# Reshaping a minibinder against NALP-alpha

The starting design is a 64-residue minibinder that lays two helices against NACHT, LRR and PYD domains-containing protein 4C (NALP-alpha) from Percomorphaceae. All structures and binding outcomes here are computed, not measured.

Target: MRRLSVFQCSALAYLLQMSEEVLDELNLEQYITSDEGRRRLIPAVRNCRKAVLRHCRLSEISCDSLASVLRSNPSHLRVLDLSWNQLKDPGMKQLCGALQDPLCELETLRSVRDDPVLSQV

Starting binder: PSESQREAQDLKDFLAYHLPESSKEIGEAIEDGKSKEEVDELRDNAIELAMRAIKQIEKAEREN

On binder helix 1, F14 packs against target A11, Y14 and L15, while E7 and L11 meet target M18, and Y17, H18 and E21 surround target F7. On helix 2, L49 covers a patch including target A11, L12 and L15. Binder E41 and K59 form salt bridges with target R3 and E20, respectively. Below, residues belong to the binder unless marked as the target's.

## L11F + E41R

How does L11F + E41R compare with the starting design, our first incumbent? It is predicted to be strongly deleterious, with no reliable bound pose. L11 loses its original fit against target M18, and E41's salt bridge to target R3 plausibly becomes a repulsion.

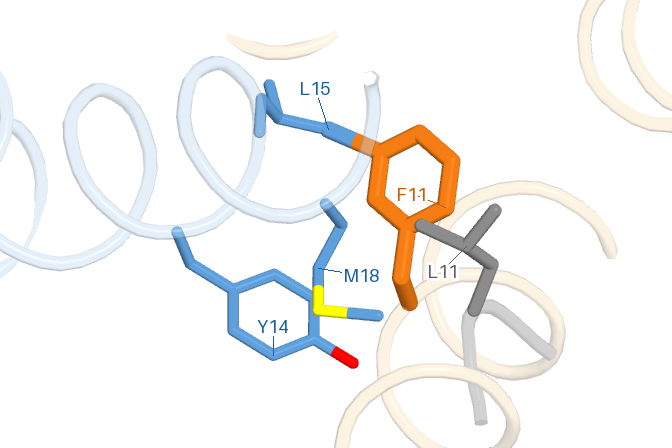
L11F near target Y14, L15 and M18, with the old side chain gray, the new orange and target residues blue. Here and below, any dashes link polar atoms that lie close in one sampled model; a bond that most other predictions lack is treated as absent in the text.

## E41K + Q56Y

What does E41K + Q56Y do? By the model, this mutant is far less likely to bind, and its placement is uncertain. Lysine may repel target R3, while tyrosine may disrupt Q56's hydrogen bond to the backbone of target L15.

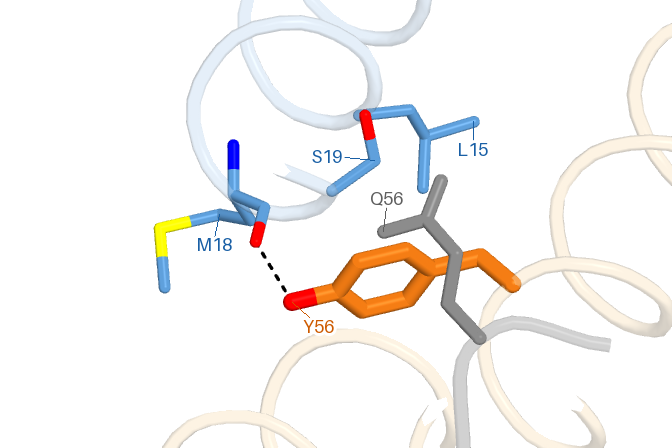
Q56Y beside target L15, M18 and S19.

## F14D + E41M

How does F14D + E41M fare? The pair is predicted to be highly deleterious. No dependable pose emerges, but aspartate would put charge on F14's hydrophobic patch, and methionine cannot form a salt bridge with target R3.

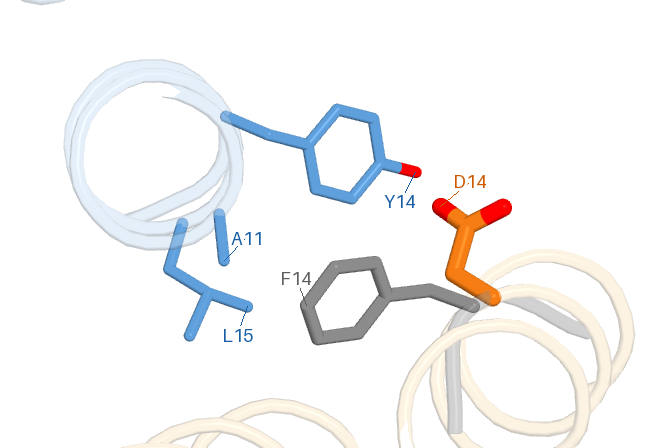
F14D overlaid on the incumbent's pose, with target A11, Y14 and L15.

## A53Q + Q56M + E63D

What follows from A53Q + Q56M + E63D? Binding becomes much less likely in the model, which cannot settle on a pose. Glutamine may crowd target L15, which A53 grazes, and methionine lacks Q56's hydrogen-bonding amide. E63 has no consistent contact to lose.

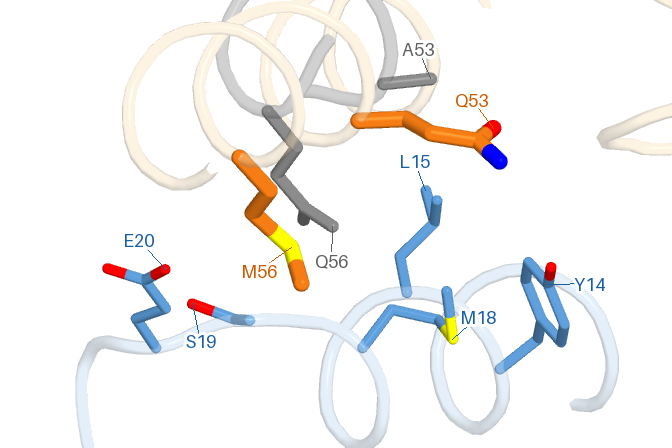
Q56M and A53Q on the incumbent's pose, near target L15, M18 and S19.

## D10K + F14L + K59E

And D10K + F14L + K59E? The prediction is strongly deleterious, with new contacts unresolved. D10 only brushes target Y14, so likelier causes are the loss of F14's broad ring and the reversed charge facing target E20.

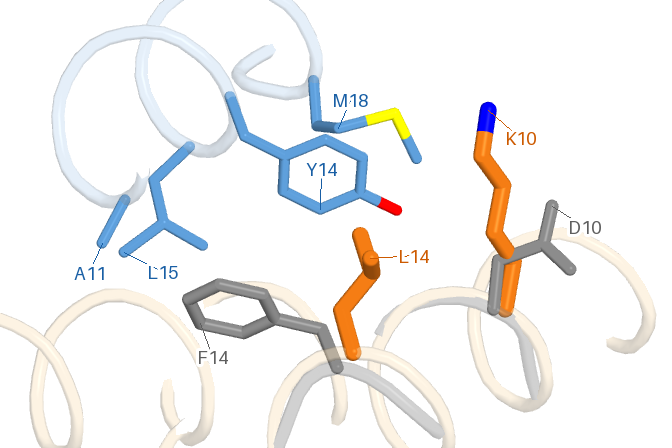
F14L and D10K on the incumbent's pose, near target A11, Y14, L15 and M18.

## E7Y + A46H

Where does E7Y + A46H lead? The mutant is far less likely to bind, by the model, and lacks a trustworthy pose. E7 rests against target M18 and A46 skims target Q8, so either ring might lack room.

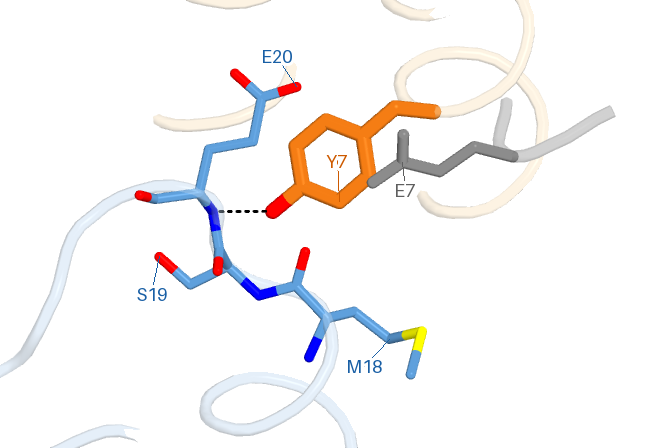
E7Y beside target M18, S19 and E20.

## L11K + E38D

What is the effect of L11K + E38D? It is predicted to be severely deleterious, leaving the starting design as incumbent. With the pose uncertain, one inference is that lysine's charge suits target M18 poorly. E38's contact with target R3 is marginal beforehand.

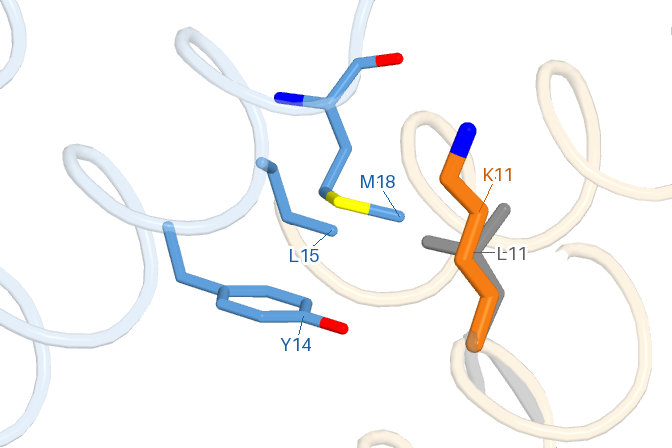
L11K overlaid on the incumbent's pose, with target Y14, L15 and M18.

## H18L + L42F

How does H18L + L42F compare? It is predicted to be beneficial and becomes the incumbent, carrying both replacements forward. L18 meets target F7 as histidine does, but with a wholly nonpolar side chain. F42 keeps the backbone hydrogen bond to target Q8 and adds packing against target loop residues R3 and S5. Elsewhere, E25 gains contact with target F7, while E7 loosens from target M18. Either replacement could account for the gain.

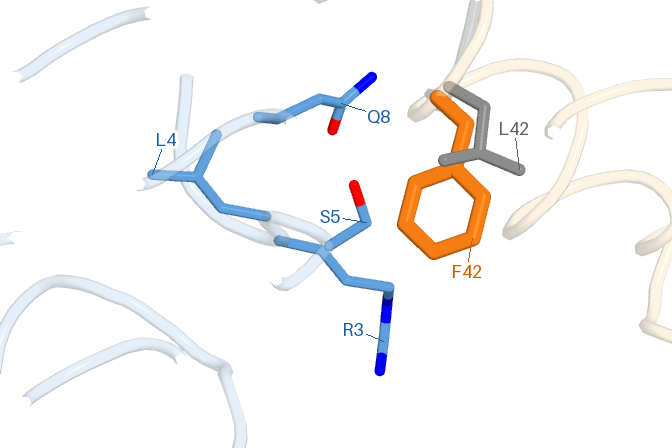
L42F beside target R3, L4, S5 and Q8.

## E3K + E7L + F42V

What does E3K + E7L + F42V do to this incumbent? Modelled binding becomes far less likely, with no clear pose. E3 has no lasting contact and E7 hardly reaches target M18, whereas valine probably cannot span F42's contacts with target R3 and S5.

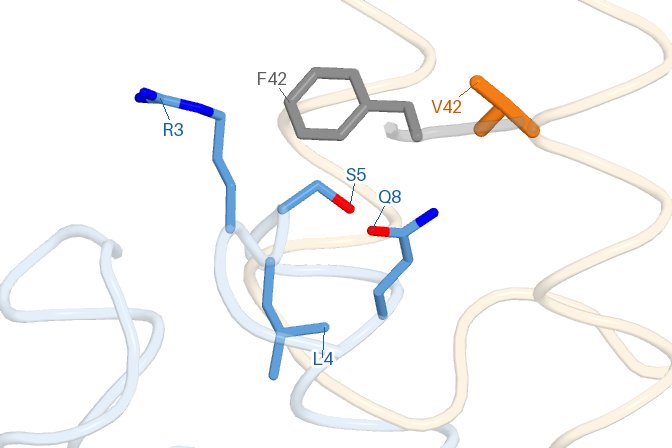
F42V overlaid on the incumbent's pose, with target R3, S5 and Q8.

## E7L + F42V

What about E7L + F42V alone? This too is predicted to be strongly deleterious and cannot be placed reliably, so the drop does not require E3K. Losing the ring remains a plausible cause, but E7L is not cleared.

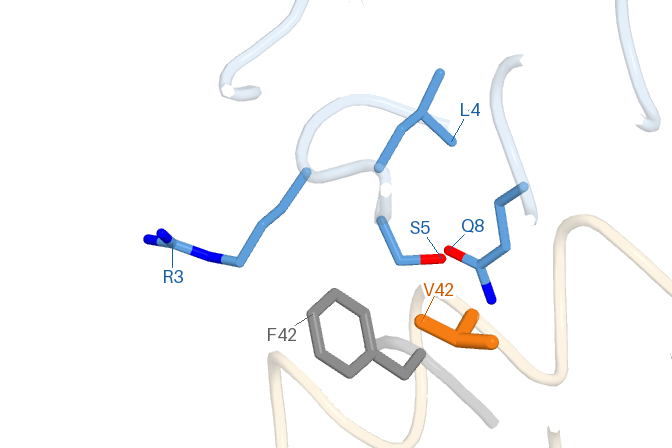
F42V on the incumbent's pose, facing target R3, L4, S5 and Q8.

## E38V + N45Y + A53G

How does E38V + N45Y + A53G turn out? The model finds it much less likely to bind and offers no firm pose. N45 hydrogen-bonds to target Q8 and the backbone of target R3, an arrangement tyrosine probably cannot copy. The other replacements may sacrifice E38's packing on target R3 and A53's on target L15.

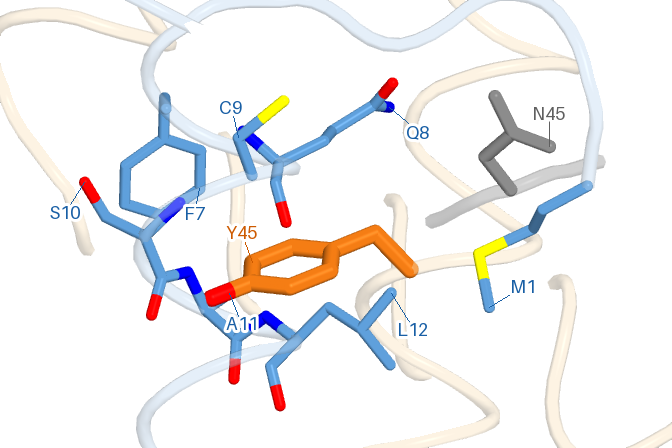
N45Y overlaid on the incumbent's pose, near target M1, F7, Q8 and A11.

## D10Y + A46D

What comes of D10Y + A46D? A large deleterious effect is predicted, with the pose unresolved. The old contacts explain little: D10 only grazes target Y14 and M18, and A46 target Q8. Position 46 may need to stay small, as the A46H mutant also suggests.

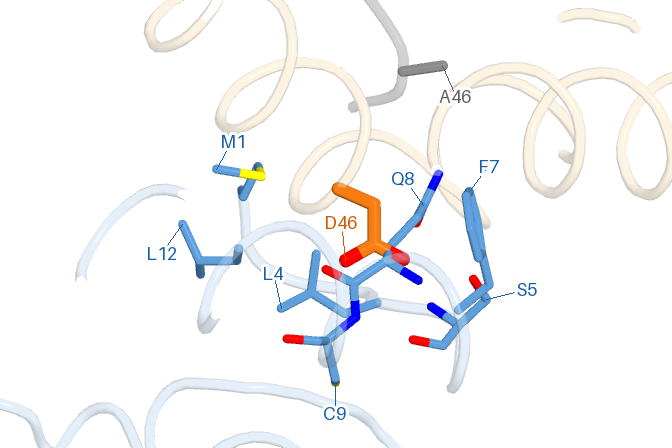
A46D on the incumbent's pose, near target L4, S5 and Q8.

## E25K + L49I

How does E25K + L49I perform? It is far less likely to bind, by the model, and its contacts are uncertain. Lysine may break E25's hydrogen bond to target S5. Isoleucine branches nearer the backbone than leucine and may fit poorly against target Q8, A11, L12 and L15.

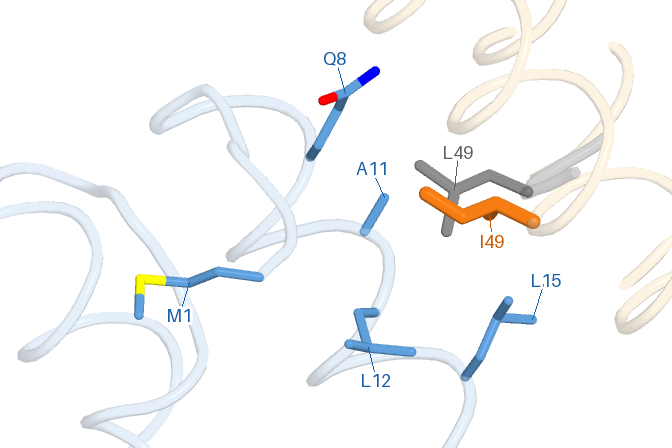
L49I among target M1, Q8, A11, L12 and L15.

## E7L + L18F + R43M

What happens with E7L + L18F + R43M? The trio is predicted to be highly deleterious and yields no convincing pose. E7 and R43 make little or no target contact, so crowding of target F7 by the new ring is a candidate explanation.

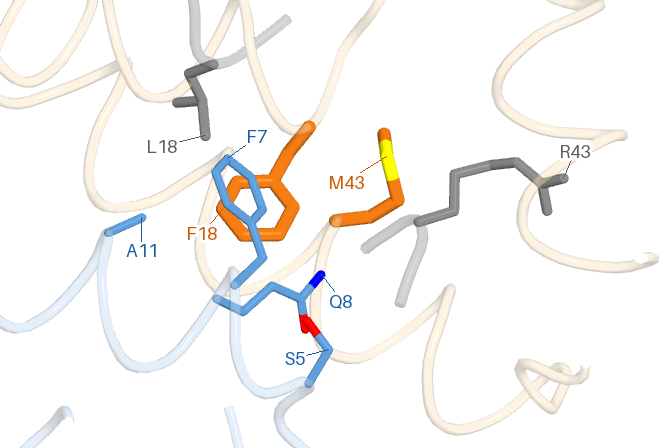
L18F and R43M on the incumbent's pose, near target S5, F7, Q8 and A11.

## E7R + D10A + R52M

Where does E7R + D10A + R52M lead? This mutant is more likely to bind, by the model, and becomes the incumbent. Whereas E7 merely brushes target M18, R7 packs against it, hydrogen-bonds to its backbone and forms a salt bridge with target E20. M52 gives up R52's salt bridge to target E21, keeps contact with target L15 and adds target L12, a natural match for a flexible nonpolar chain. A10 stays peripheral, like D10.

Nearby, Q56 gains a hydrogen bond to the backbone of target S19 and K59 packs against target E20, while A53 loses its packing with target L15. No single replacement can be credited.

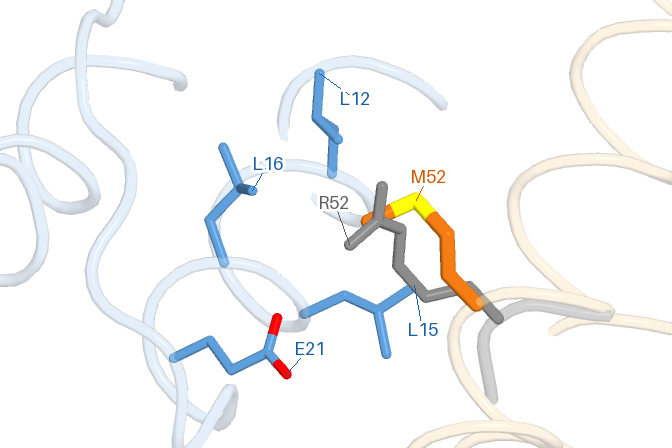
R52M beside target L12, L15, L16 and E21.

## L11V + F42Y + E63N

What does L11V + F42Y + E63N bring? It is predicted to be neutral, so the incumbent stays. V11 still meets target M18, and Y42 preserves F42's contacts. N63 removes a negative charge near target E20. A53 regains its packing, but the newest Q56 and K59 contacts disappear, so small effects may cancel.

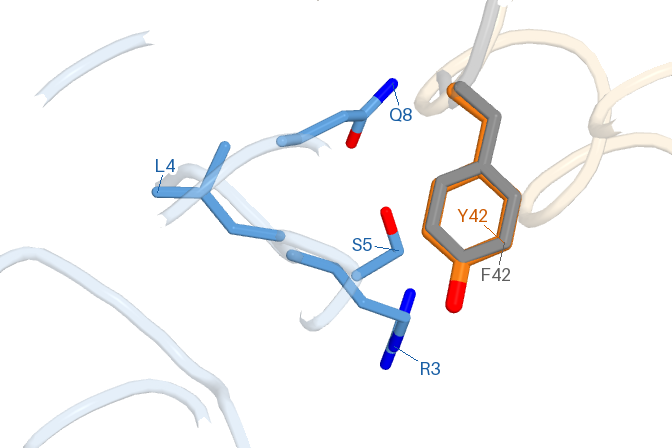
F42Y beside target R3, L4, S5 and Q8.

## What this target wants

The best design carries E7R + D10A + H18L + L42F + R52M. It has a confidently modelled interface and is predicted to be far more likely to bind than the start.

Final binder: PSESQRRAQALKDFLAYLLPESSKEIGEAIEDGKSKEEVDEFRDNAIELAMMAIKQIEKAEREN

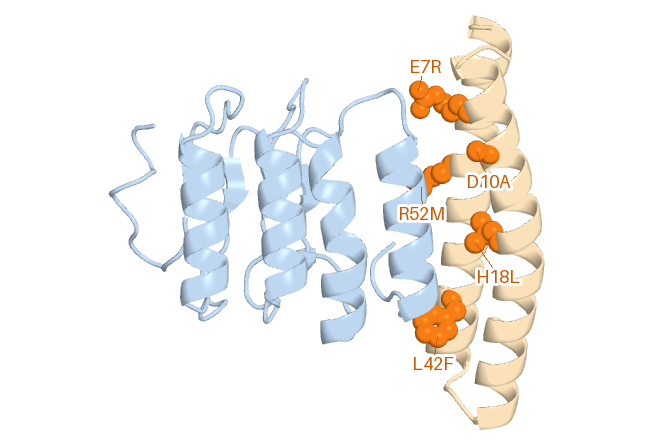
The final complex, with the target pale blue, the binder pale orange and side chains that differ from the start as orange spheres.

The predictions favor a hydrophobic center: F14, L49 and M52 against the target's helix, L18 beside target F7, and leucine or valine at position 11 against target M18. At position 42, phenylalanine or tyrosine covers target R3 and S5.

Around that center, they favor matched polar groups: acidic E41 facing target R3, basic R7 and K59 facing target E20, and hydrogen bonds from E25, N45 and Q56.

They disfavor mutants that reverse the charge at 25, 41 or 59, add charge at 11 or 14, remove the ring at 14 or 42, or enlarge 45 or 46. Since every mutant combines replacements, these preferences for individual positions remain inferences.